Researcher: The target is mouse LY49A: STVLDSLQHTGRGDKVYWFCYGMKCYYFVMDRKTWSGCKQTCQSSSLSLLKIDDEDELKFLQLVVPSDSCWVGLSYDNKKKDWAWIDNRPSKLALNTRKYNIRDGGCMLLSKTRLDNGNCDQVFICICGKRLDKFPH

The starting minibinder is: MEIPDFSNAPKYEVEVDGLKQIIYPLGDYILVYDVQKGKFLAAKAKLPIELMDIIIKYFIKDYPEKEKKIVLEAYKKVKKLVQ

Predicted starting complex, target first:
């Protein structure tokens, strides 16, 4: 289990934890929501459901996420018949079904071990993200 | 949920064996700025210090061992000051 798991199980602390790493900030909304609920929650706070930019970011996140799965900003676009990130822009993170066992349909979950598609109406923790401006001196 | 404004926050400069760091004590957390890489690690947050230990170790994972030791010792000193 992770430190975030321990806080959730004890009922201590707030329902949102956050930290910044590199040029991005990460917000874990521990009160579980559907994928669209996560999207709306992130947006209402001027954040967006997390876009994972590359393999290094994925490896880092898997060290810090709770053991339960978390919604990220990736969903299957039925019109395009392809996965789409929240900003409709590509990522350097490769998505192939053999590597991550990703199938058509649904929304994307991140866990300590893999990305996996799930039913968008199920409730999970949200990961919201925000890119930082230049570092102030 | 807001990103902290640390442009006017107090800061400490630490230099050991040529490795320069700028450290901001932001509430319960430490912001470490690596001058060579132009990056910072963290800002004020609701986050247990144990998770911060993991994040710091990951941030420096590719540093030479001598430099890892320097950063970890500086982090330990600042962590004691803010606890």
């Amino acid at each position: 289990s992770t430190v975030l798991d321990s806080l959730q199980h004890t009922g201590r602390g707030d329902k949102v934890y956050w930290f910044c790493y590199g040029m991005k900030c990460y917000y874990f909304v521990m009160d579980r929501k559907t994928w669209s609920g996560c999207k709306q929650t992130c947006q209402s706070s001027s954040l967006s459901l997390l876009k994972i930019d590359d393999e290094d970011e994925l490896k880092f996140l898997q060290l810090v996420v709770p053991s339960d799965s978390c919604w990220v900003g990736l969903s299957y676009d039925n019109k395009k018949k392809d996965w789409a990130w929240i900003d409709n822009r590509p990522s350097k993170l490769a998505l192939n079904t053999r590597k991550y066992n990703i199938r058509d349909g649904g929304c994307m979950l991140l866990s300590k071990t893999r990305l996996d598609n799930g039913n968008c109406d199920q409730v999970f923790i949200c990961i919201c993200g925000k890119r930082l401006d230049k570092f102030p001196h | 949920m807001e990103i902290p404004d640390f442009s006017n926050a107090p800061k400490y400069e630490v230099e050991v064996d040529g490795l320069k760091q700028i450290i901001y004590p932001l509430g319960d957390y430490i912001l470490v700025y690596d001058v060579q890489k132009g990056k910072f690690l963290a800002a004020k947050a609701k986050l247990p210090i144990e998770l911060m230990d993991i994040i710091i170790k990951y941030f420096i994972k590719d540093y030479p061992e001598k430099e890892k030791k320097i950063v970890l010792e500086a982090y330990k000193k600042v962590k004691k000051l803010v606890q």

All structures and binding outcomes here are computed, not measured.

Can you tell me whether the binder substitutions E2I and K46R in loops, F40A in strand 4 and F59W in helix 1 together improve or worsen binding?

Modeller: Neither; the prediction looks neutral. Neither design docks reliably, so no contacts can be assigned. The start remains the template, the design to build on until a variant beats it.

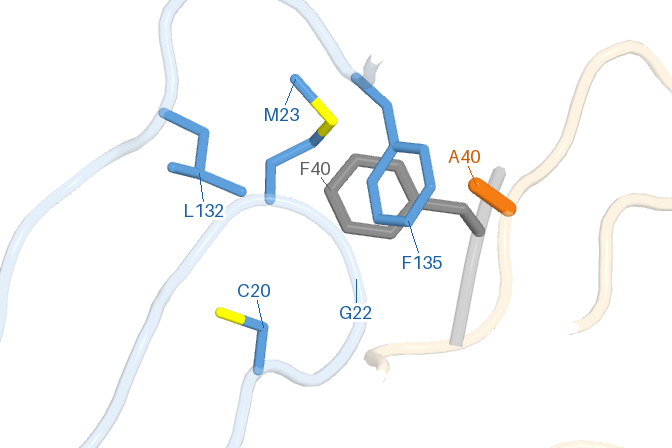
F40A, with the old side chain gray, the new one orange, and target residues including Cys20, Met23 and Phe135 blue. The close-ups each come from a single predicted structure, whose polar contacts are dashed; the text goes by what most predictions agree on, which may be fewer bonds.

Researcher: After I55M in helix 1, does the binder hold the target more or less avidly?

Modeller: Apparently neither; predicted binding is unchanged. Binder Met55 settles against target Phe19 and Phe60, suitable partners for a flexible hydrophobic chain, but that alone brings no gain.

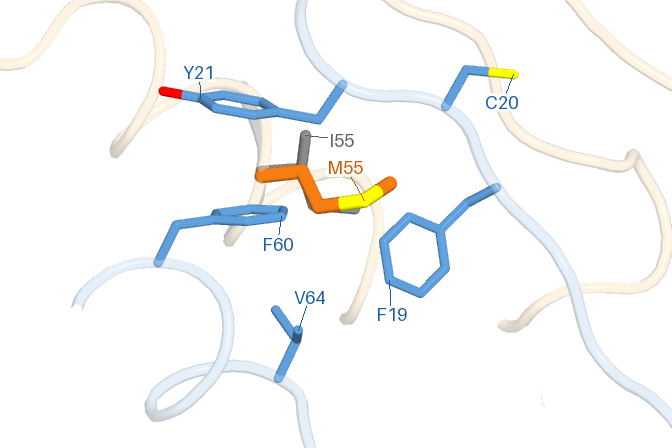
I55M near target Phe19, Tyr21, Phe60 and Val64.

Researcher: Would F40V, in strand 4, be expected to raise or lower binding?

Modeller: Neither, most likely. With a small branched side chain replacing the ring, the binder still lacks a dependable placement, so this says little about the position.

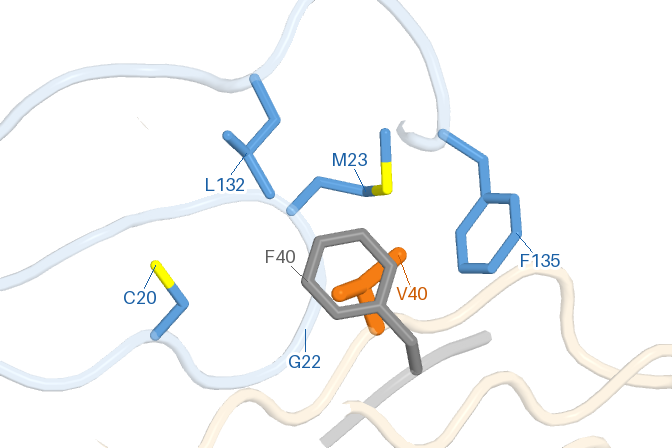
F40V near target Cys20, Met23 and Phe135.

Researcher: Does combining L31M in strand 3, A42L in strand 4, and I55M and F59Y in helix 1 improve binding?

Modeller: Yes, predicted binding improves, and this becomes the template. Binder Leu42 rests against target Trp18 and Cys20, forming a backbone-to-backbone hydrogen bond with the latter, as paired strands do. Binder Met31 meets target Pro136, Met55 meets target Phe19 and Phe60, and Tyr59 meets target Tyr21. Covering these largely hydrophobic residues probably helps, though no single substitution can be credited.

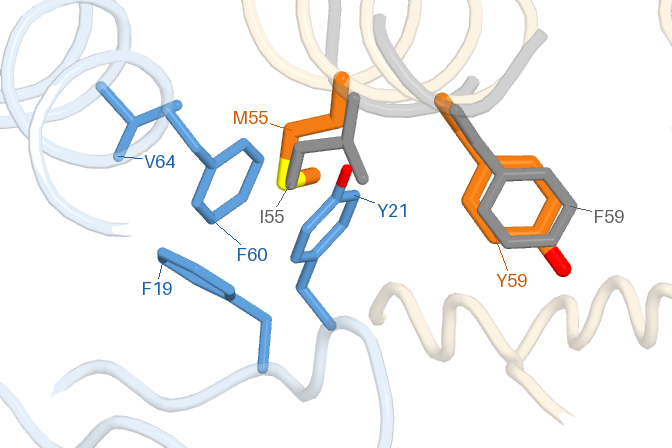
I55M and F59Y with target Phe19, Tyr21, Phe60 and Val64.

Researcher: Binder loop residue Ser7 has no lasting contact, Leu41 in strand 4 touches target Tyr21, helical Leu51 touches target Val3 and Val64, and Met55 lies against target Phe19 and Phe60. Would S7V, L41Y, L51F and M55V together make binding weaker or stronger?

Modeller: Far weaker, by prediction, with no reliable docking left. The two new rings may crowd the interface while valine falls short of methionine's reach, but their effects cannot be separated.

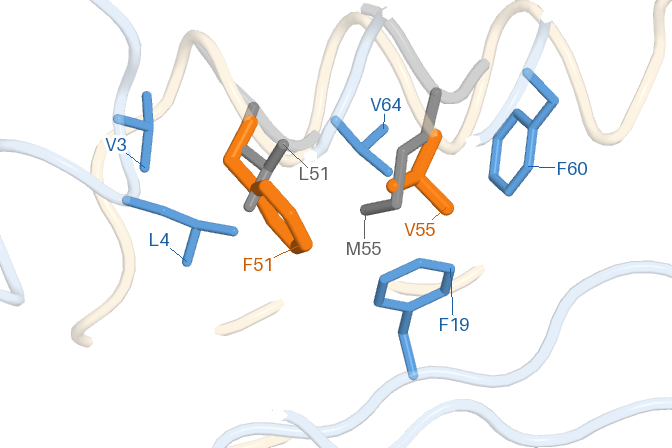
L51F and M55V with target Val3, Phe19, Phe60 and Val64.

Researcher: Binder Tyr33 in strand 3 contacts target Phe135. Along the binder's helix, Glu50 grazes target Val3, Ile54 meets target Leu63 and Tyr59 meets target Tyr21. Do Y33G, E50H, I54V and Y59I improve or worsen binding?

Modeller: They are predicted to worsen it. Binder Val54 and Ile59 keep their partners, but Gly33 and His50 have none. Binder Met55 gains target Val64, while binder Pro48 loses target Leu7. Removing aromatic packing is one plausible cost.

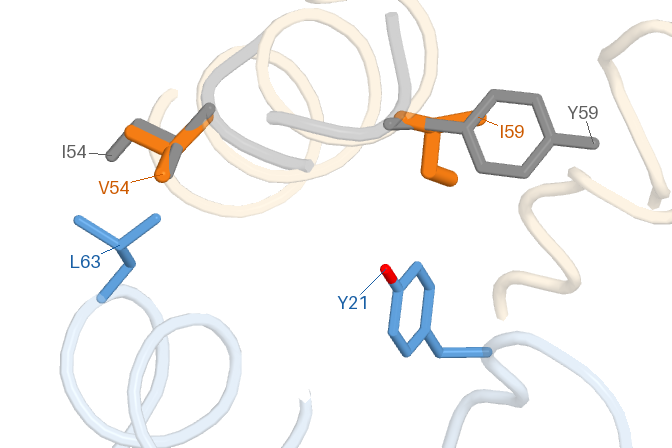
I54V and Y59I with target Leu63 and Tyr21.

Researcher: Binder Tyr24, in strand 2, makes no consistent contact. After Y24F, is binding more or less avid?

Modeller: Apparently neither; computed binding is unchanged. Phenylalanine makes no consistent contact either, so the hydroxyl seems dispensable.

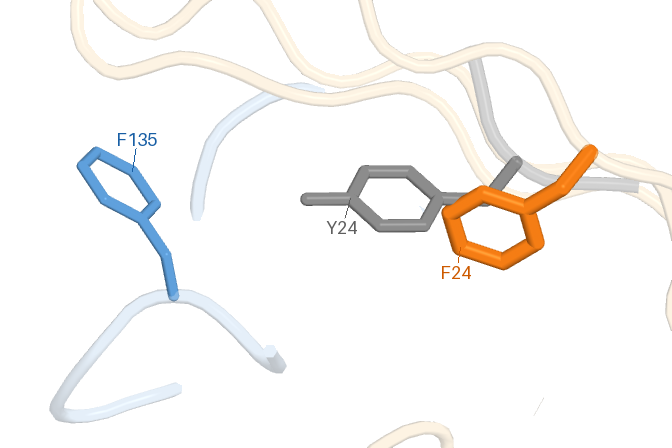
Y24F near target Phe135.

Researcher: Binder loop residue Pro4 brushes target Trp18, Tyr33 meets target Phe135, and Lys39 in strand 4 meets target Gly22. Binder Phe40 nestles among target Cys20, Gly22, Met23, Leu132, Phe135 and Pro136, with a backbone hydrogen bond to Gly22. Does the P4L, Y33R, K39R and F40L variant improve on the template?

Modeller: No, predicted binding is on a par. Binder Leu40 keeps the backbone bond and packing with target Phe135 and Pro136. Binder Arg33 lies along target Phe135 and His137 and hydrogen-bonds to the backbone of Pro136, perhaps offsetting the lost packing. Binder Arg39 makes only glancing contacts, and Leu4 none that persist.

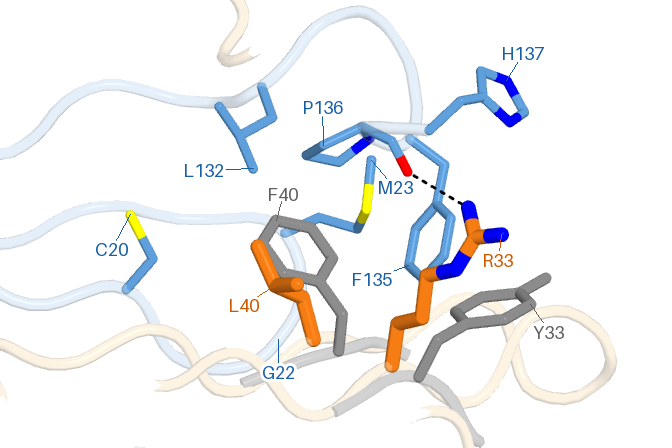
F40L and Y33R with target Gly22, Phe135, Pro136 and His137.

Researcher: Binder Tyr33 touches target Phe135, Gly38 in strand 4 skims target Met23, Leu42 sits on target Trp18 and Cys20, and loop residue Lys61 forms a salt bridge with target Asp56. Would Y33M, G38V, L42W and K61N raise or lower binding?

Modeller: Lower it sharply, the prediction says, leaving no trustworthy placement. Asparagine cannot keep the salt bridge and tryptophan may be too bulky, although any of the four could contribute.

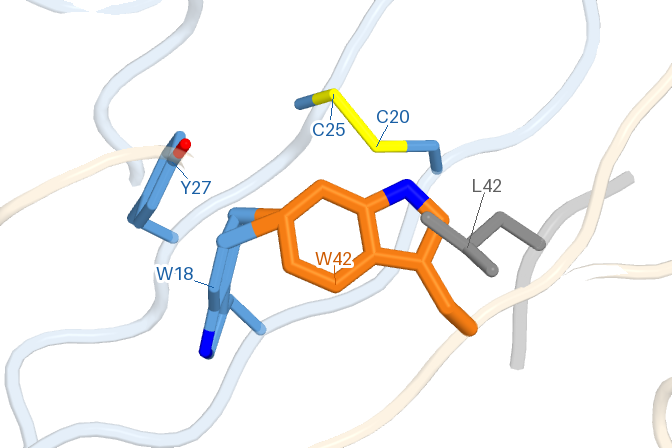
L42W with target Trp18, Cys20, Cys25 and Tyr27.

Researcher: Does L42Y alone, at that same spot on target Trp18 and Cys20, improve binding?

Modeller: No, modelled binding declines. Tyrosine still touches both, and binder Ile3 gains target Cys25, but the backbone bond to target Cys20 disappears. The larger ring may push the strands apart.

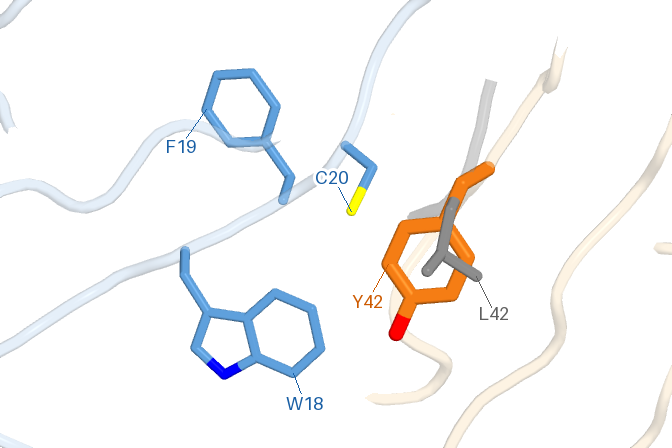
L42Y with target Trp18, Phe19 and Cys20.

Researcher: The binder's N-terminal Met1 rests on target Cys25, Tyr27 and Lys130. Would the M1E variant bind more weakly or more strongly?

Modeller: Probably neither; the predictions are roughly equal. Glutamate only brushes target Val16, Trp18 and Tyr27. Binder Ile3 and Tyr24 pick up target Cys25 and Phe135 respectively, which may compensate.

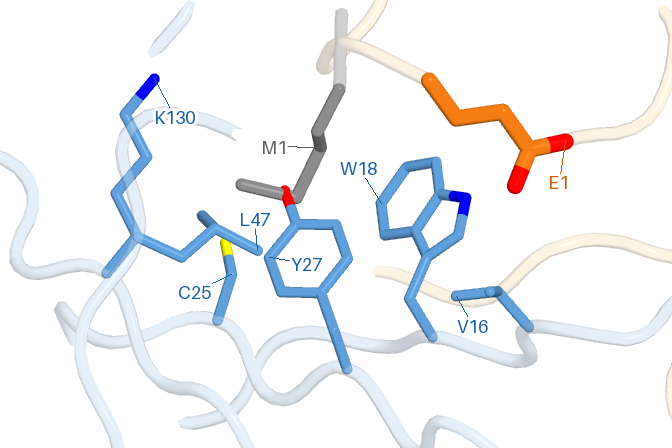
M1E with target Val16, Trp18, Cys25, Tyr27 and Lys130.

Researcher: In the binder's opening loop, Glu2 grazes target Trp18, and Phe6 grazes target Pro136 and His137. Binder Phe40 fills the patch around target Met23 and Phe135, and Met55 covers target Phe19 and Phe60. Do E2D, F6K, F40A and M55F improve or worsen binding?

Modeller: They worsen it greatly in the prediction, and the docking becomes uncertain. Alanine would leave the patch largely empty, and a rigid ring may not fit where methionine does. F40A also appears in an earlier neutral variant, but that template has no dependable interface to lose.

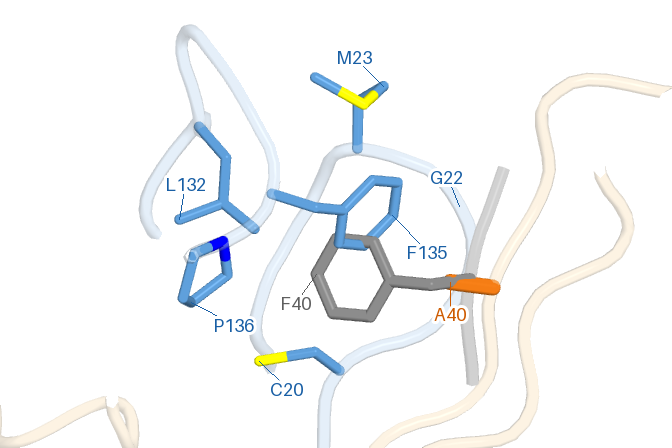
F40A with target Cys20, Met23, Leu132, Phe135 and Pro136.

Researcher: Binder Glu2, Asp5 and Gly38 lightly touch target Trp18, His137 and Met23 respectively, while loop residue Pro48 leans on target Val3 and Leu7. After E2S, D5N, G38A and P48A, is binding more or less avid?

Modeller: Much less avid, it seems, with no convincing predicted complex. The mostly light contacts do not readily explain that. Glycine and proline have unusual backbone preferences, so replacing them might distort the binder around strand 4.

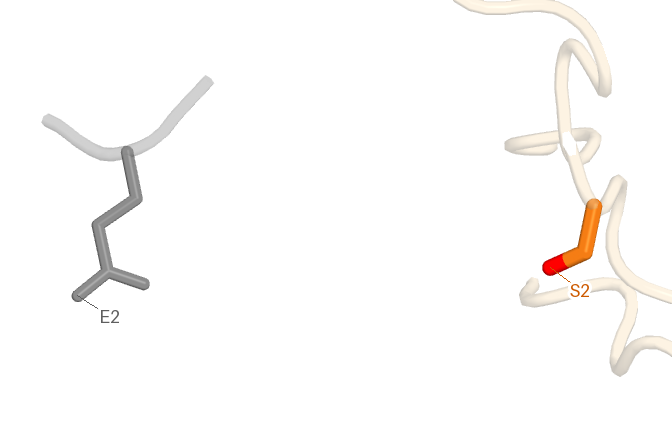
E2S, with the variant laid onto the template's pose and no target residue close enough to draw.

Researcher: Would M1R, replacing the methionine on target Cys25, Tyr27 and Lys130, be expected to raise or lower binding?

Modeller: Neither; binding is expected to stay level. Arginine retains only target Tyr27. Since either charge is tolerated, the terminal methionine's packing appears nonessential.

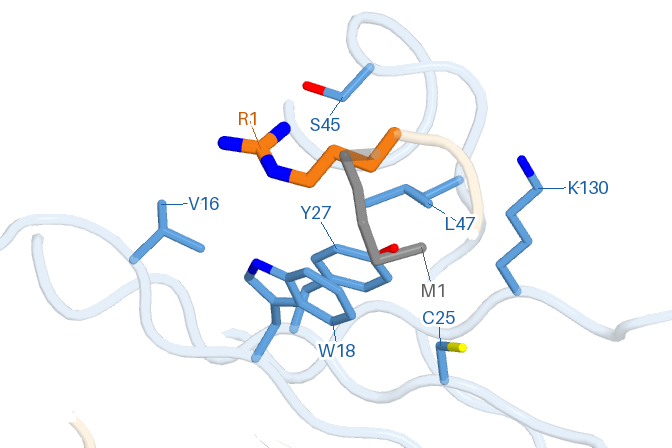
M1R with target Cys25, Tyr27 and Lys130.

Researcher: Does L42Q, replacing the leucine against target Trp18 and Cys20, give better binding than the template?

Modeller: No, predicted binding declines steeply, and the binder has no settled placement. Glutamine is close to leucine in size, so the likely problem is burying a polar amide against a hydrophobic surface.

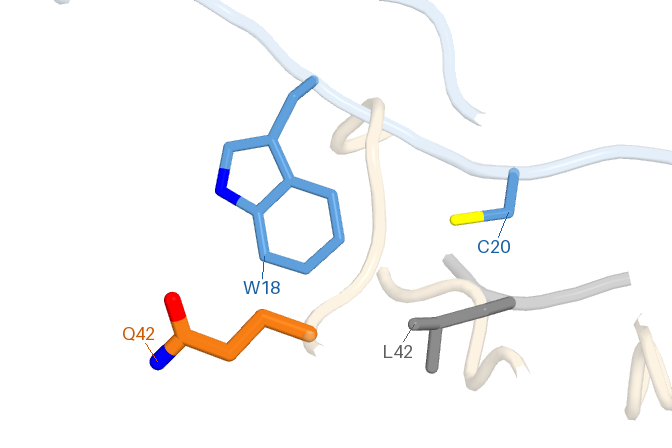
L42Q, laid onto the template's pose, with target Trp18 and Cys20.

Researcher: Binder Leu41 in strand 4 lies against target Tyr21. Would L41M make binding weaker or stronger?

Modeller: Much stronger, by prediction, and this becomes the template. Binder Met41 keeps target Tyr21, which binder Met55 now also reaches as binder Tyr58 leaves it. Binder Met31 loses target Pro136, and Leu51 loses target Val3. The unbranched chain may let strand and helix fit better around the target's ring, outweighing those losses.

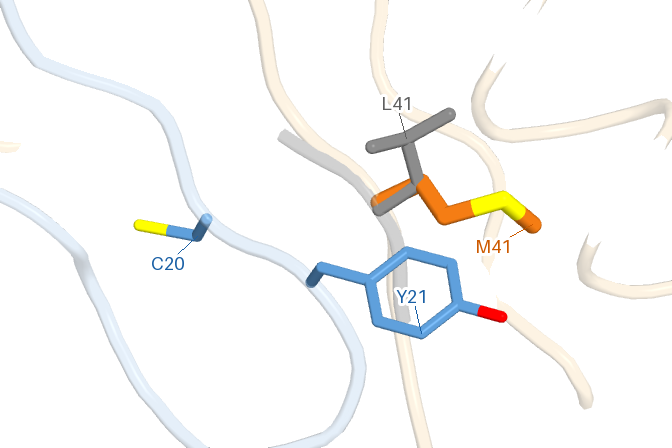
L41M with target Cys20 and Tyr21.

Researcher: Binder Pro64 sits in a loop without a stable target contact. Does P64S improve or worsen binding?

Modeller: It improves predicted binding and is carried forward. Serine has no stable contact either, so contacts do not explain the gain; a more relaxed loop is only a possibility.

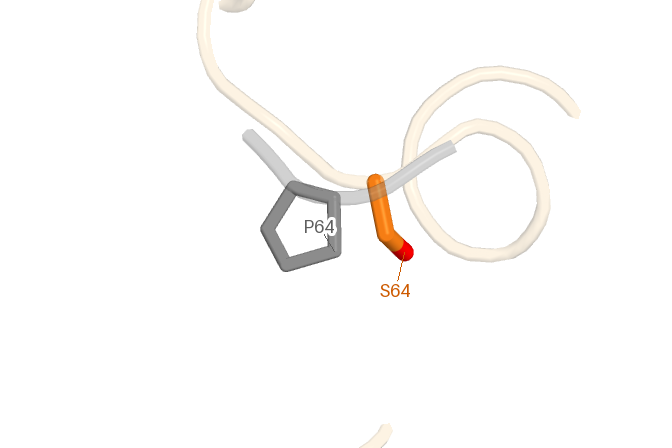
P64S, with no target residue close enough to draw.

Researcher: Which design is best overall?

Modeller: The one carrying L31M, L41M, A42L, I55M, F59Y and P64S. It has a confidently modelled interface and is predicted to bind far better than the start: MEIPDFSNAPKYEVEVDGLKQIIYPLGDYIMVYDVQKGKFMLAKAKLPIELMDIMIKYYIKDYSEKEKKIVLEAYKKVKKLVQ

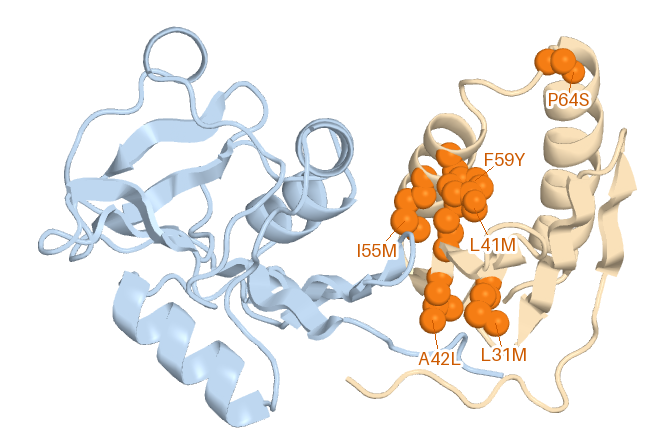
The final complex, with the target pale blue, the binder pale orange and side chains that differ from the start as orange spheres.

Researcher: What does this target want from a binder?

Modeller: The predictions favor a strand whose positions 40 and 42 form backbone hydrogen bonds with target Gly22 and Cys20. Binder position 40 suits a sizeable hydrophobic side chain against target Phe135 and Pro136: phenylalanine, or leucine in one combination. Position 41 favors methionine against target Tyr21, and position 42 leucine against target Trp18 and Cys20.

The binder's helix extends the hydrophobic surface, with Leu51, Ile54, Met55 and Tyr59 covering target Phe19, Tyr21, Phe60, Leu63 and Val64. Binder Tyr58 and Lys61 offer target Asp56 a hydrogen bond and a salt bridge. Binder position 64 favors serine over proline, while positions 1 and 24 tolerate the substitutions tried.

The predictions disfavor a polar or bulky aromatic residue at binder position 42. Less certainly, because the substitutions come in groups, they also argue against alanine at 40, valine or phenylalanine at 55, and replacing binder Gly38, Pro48 or Lys61.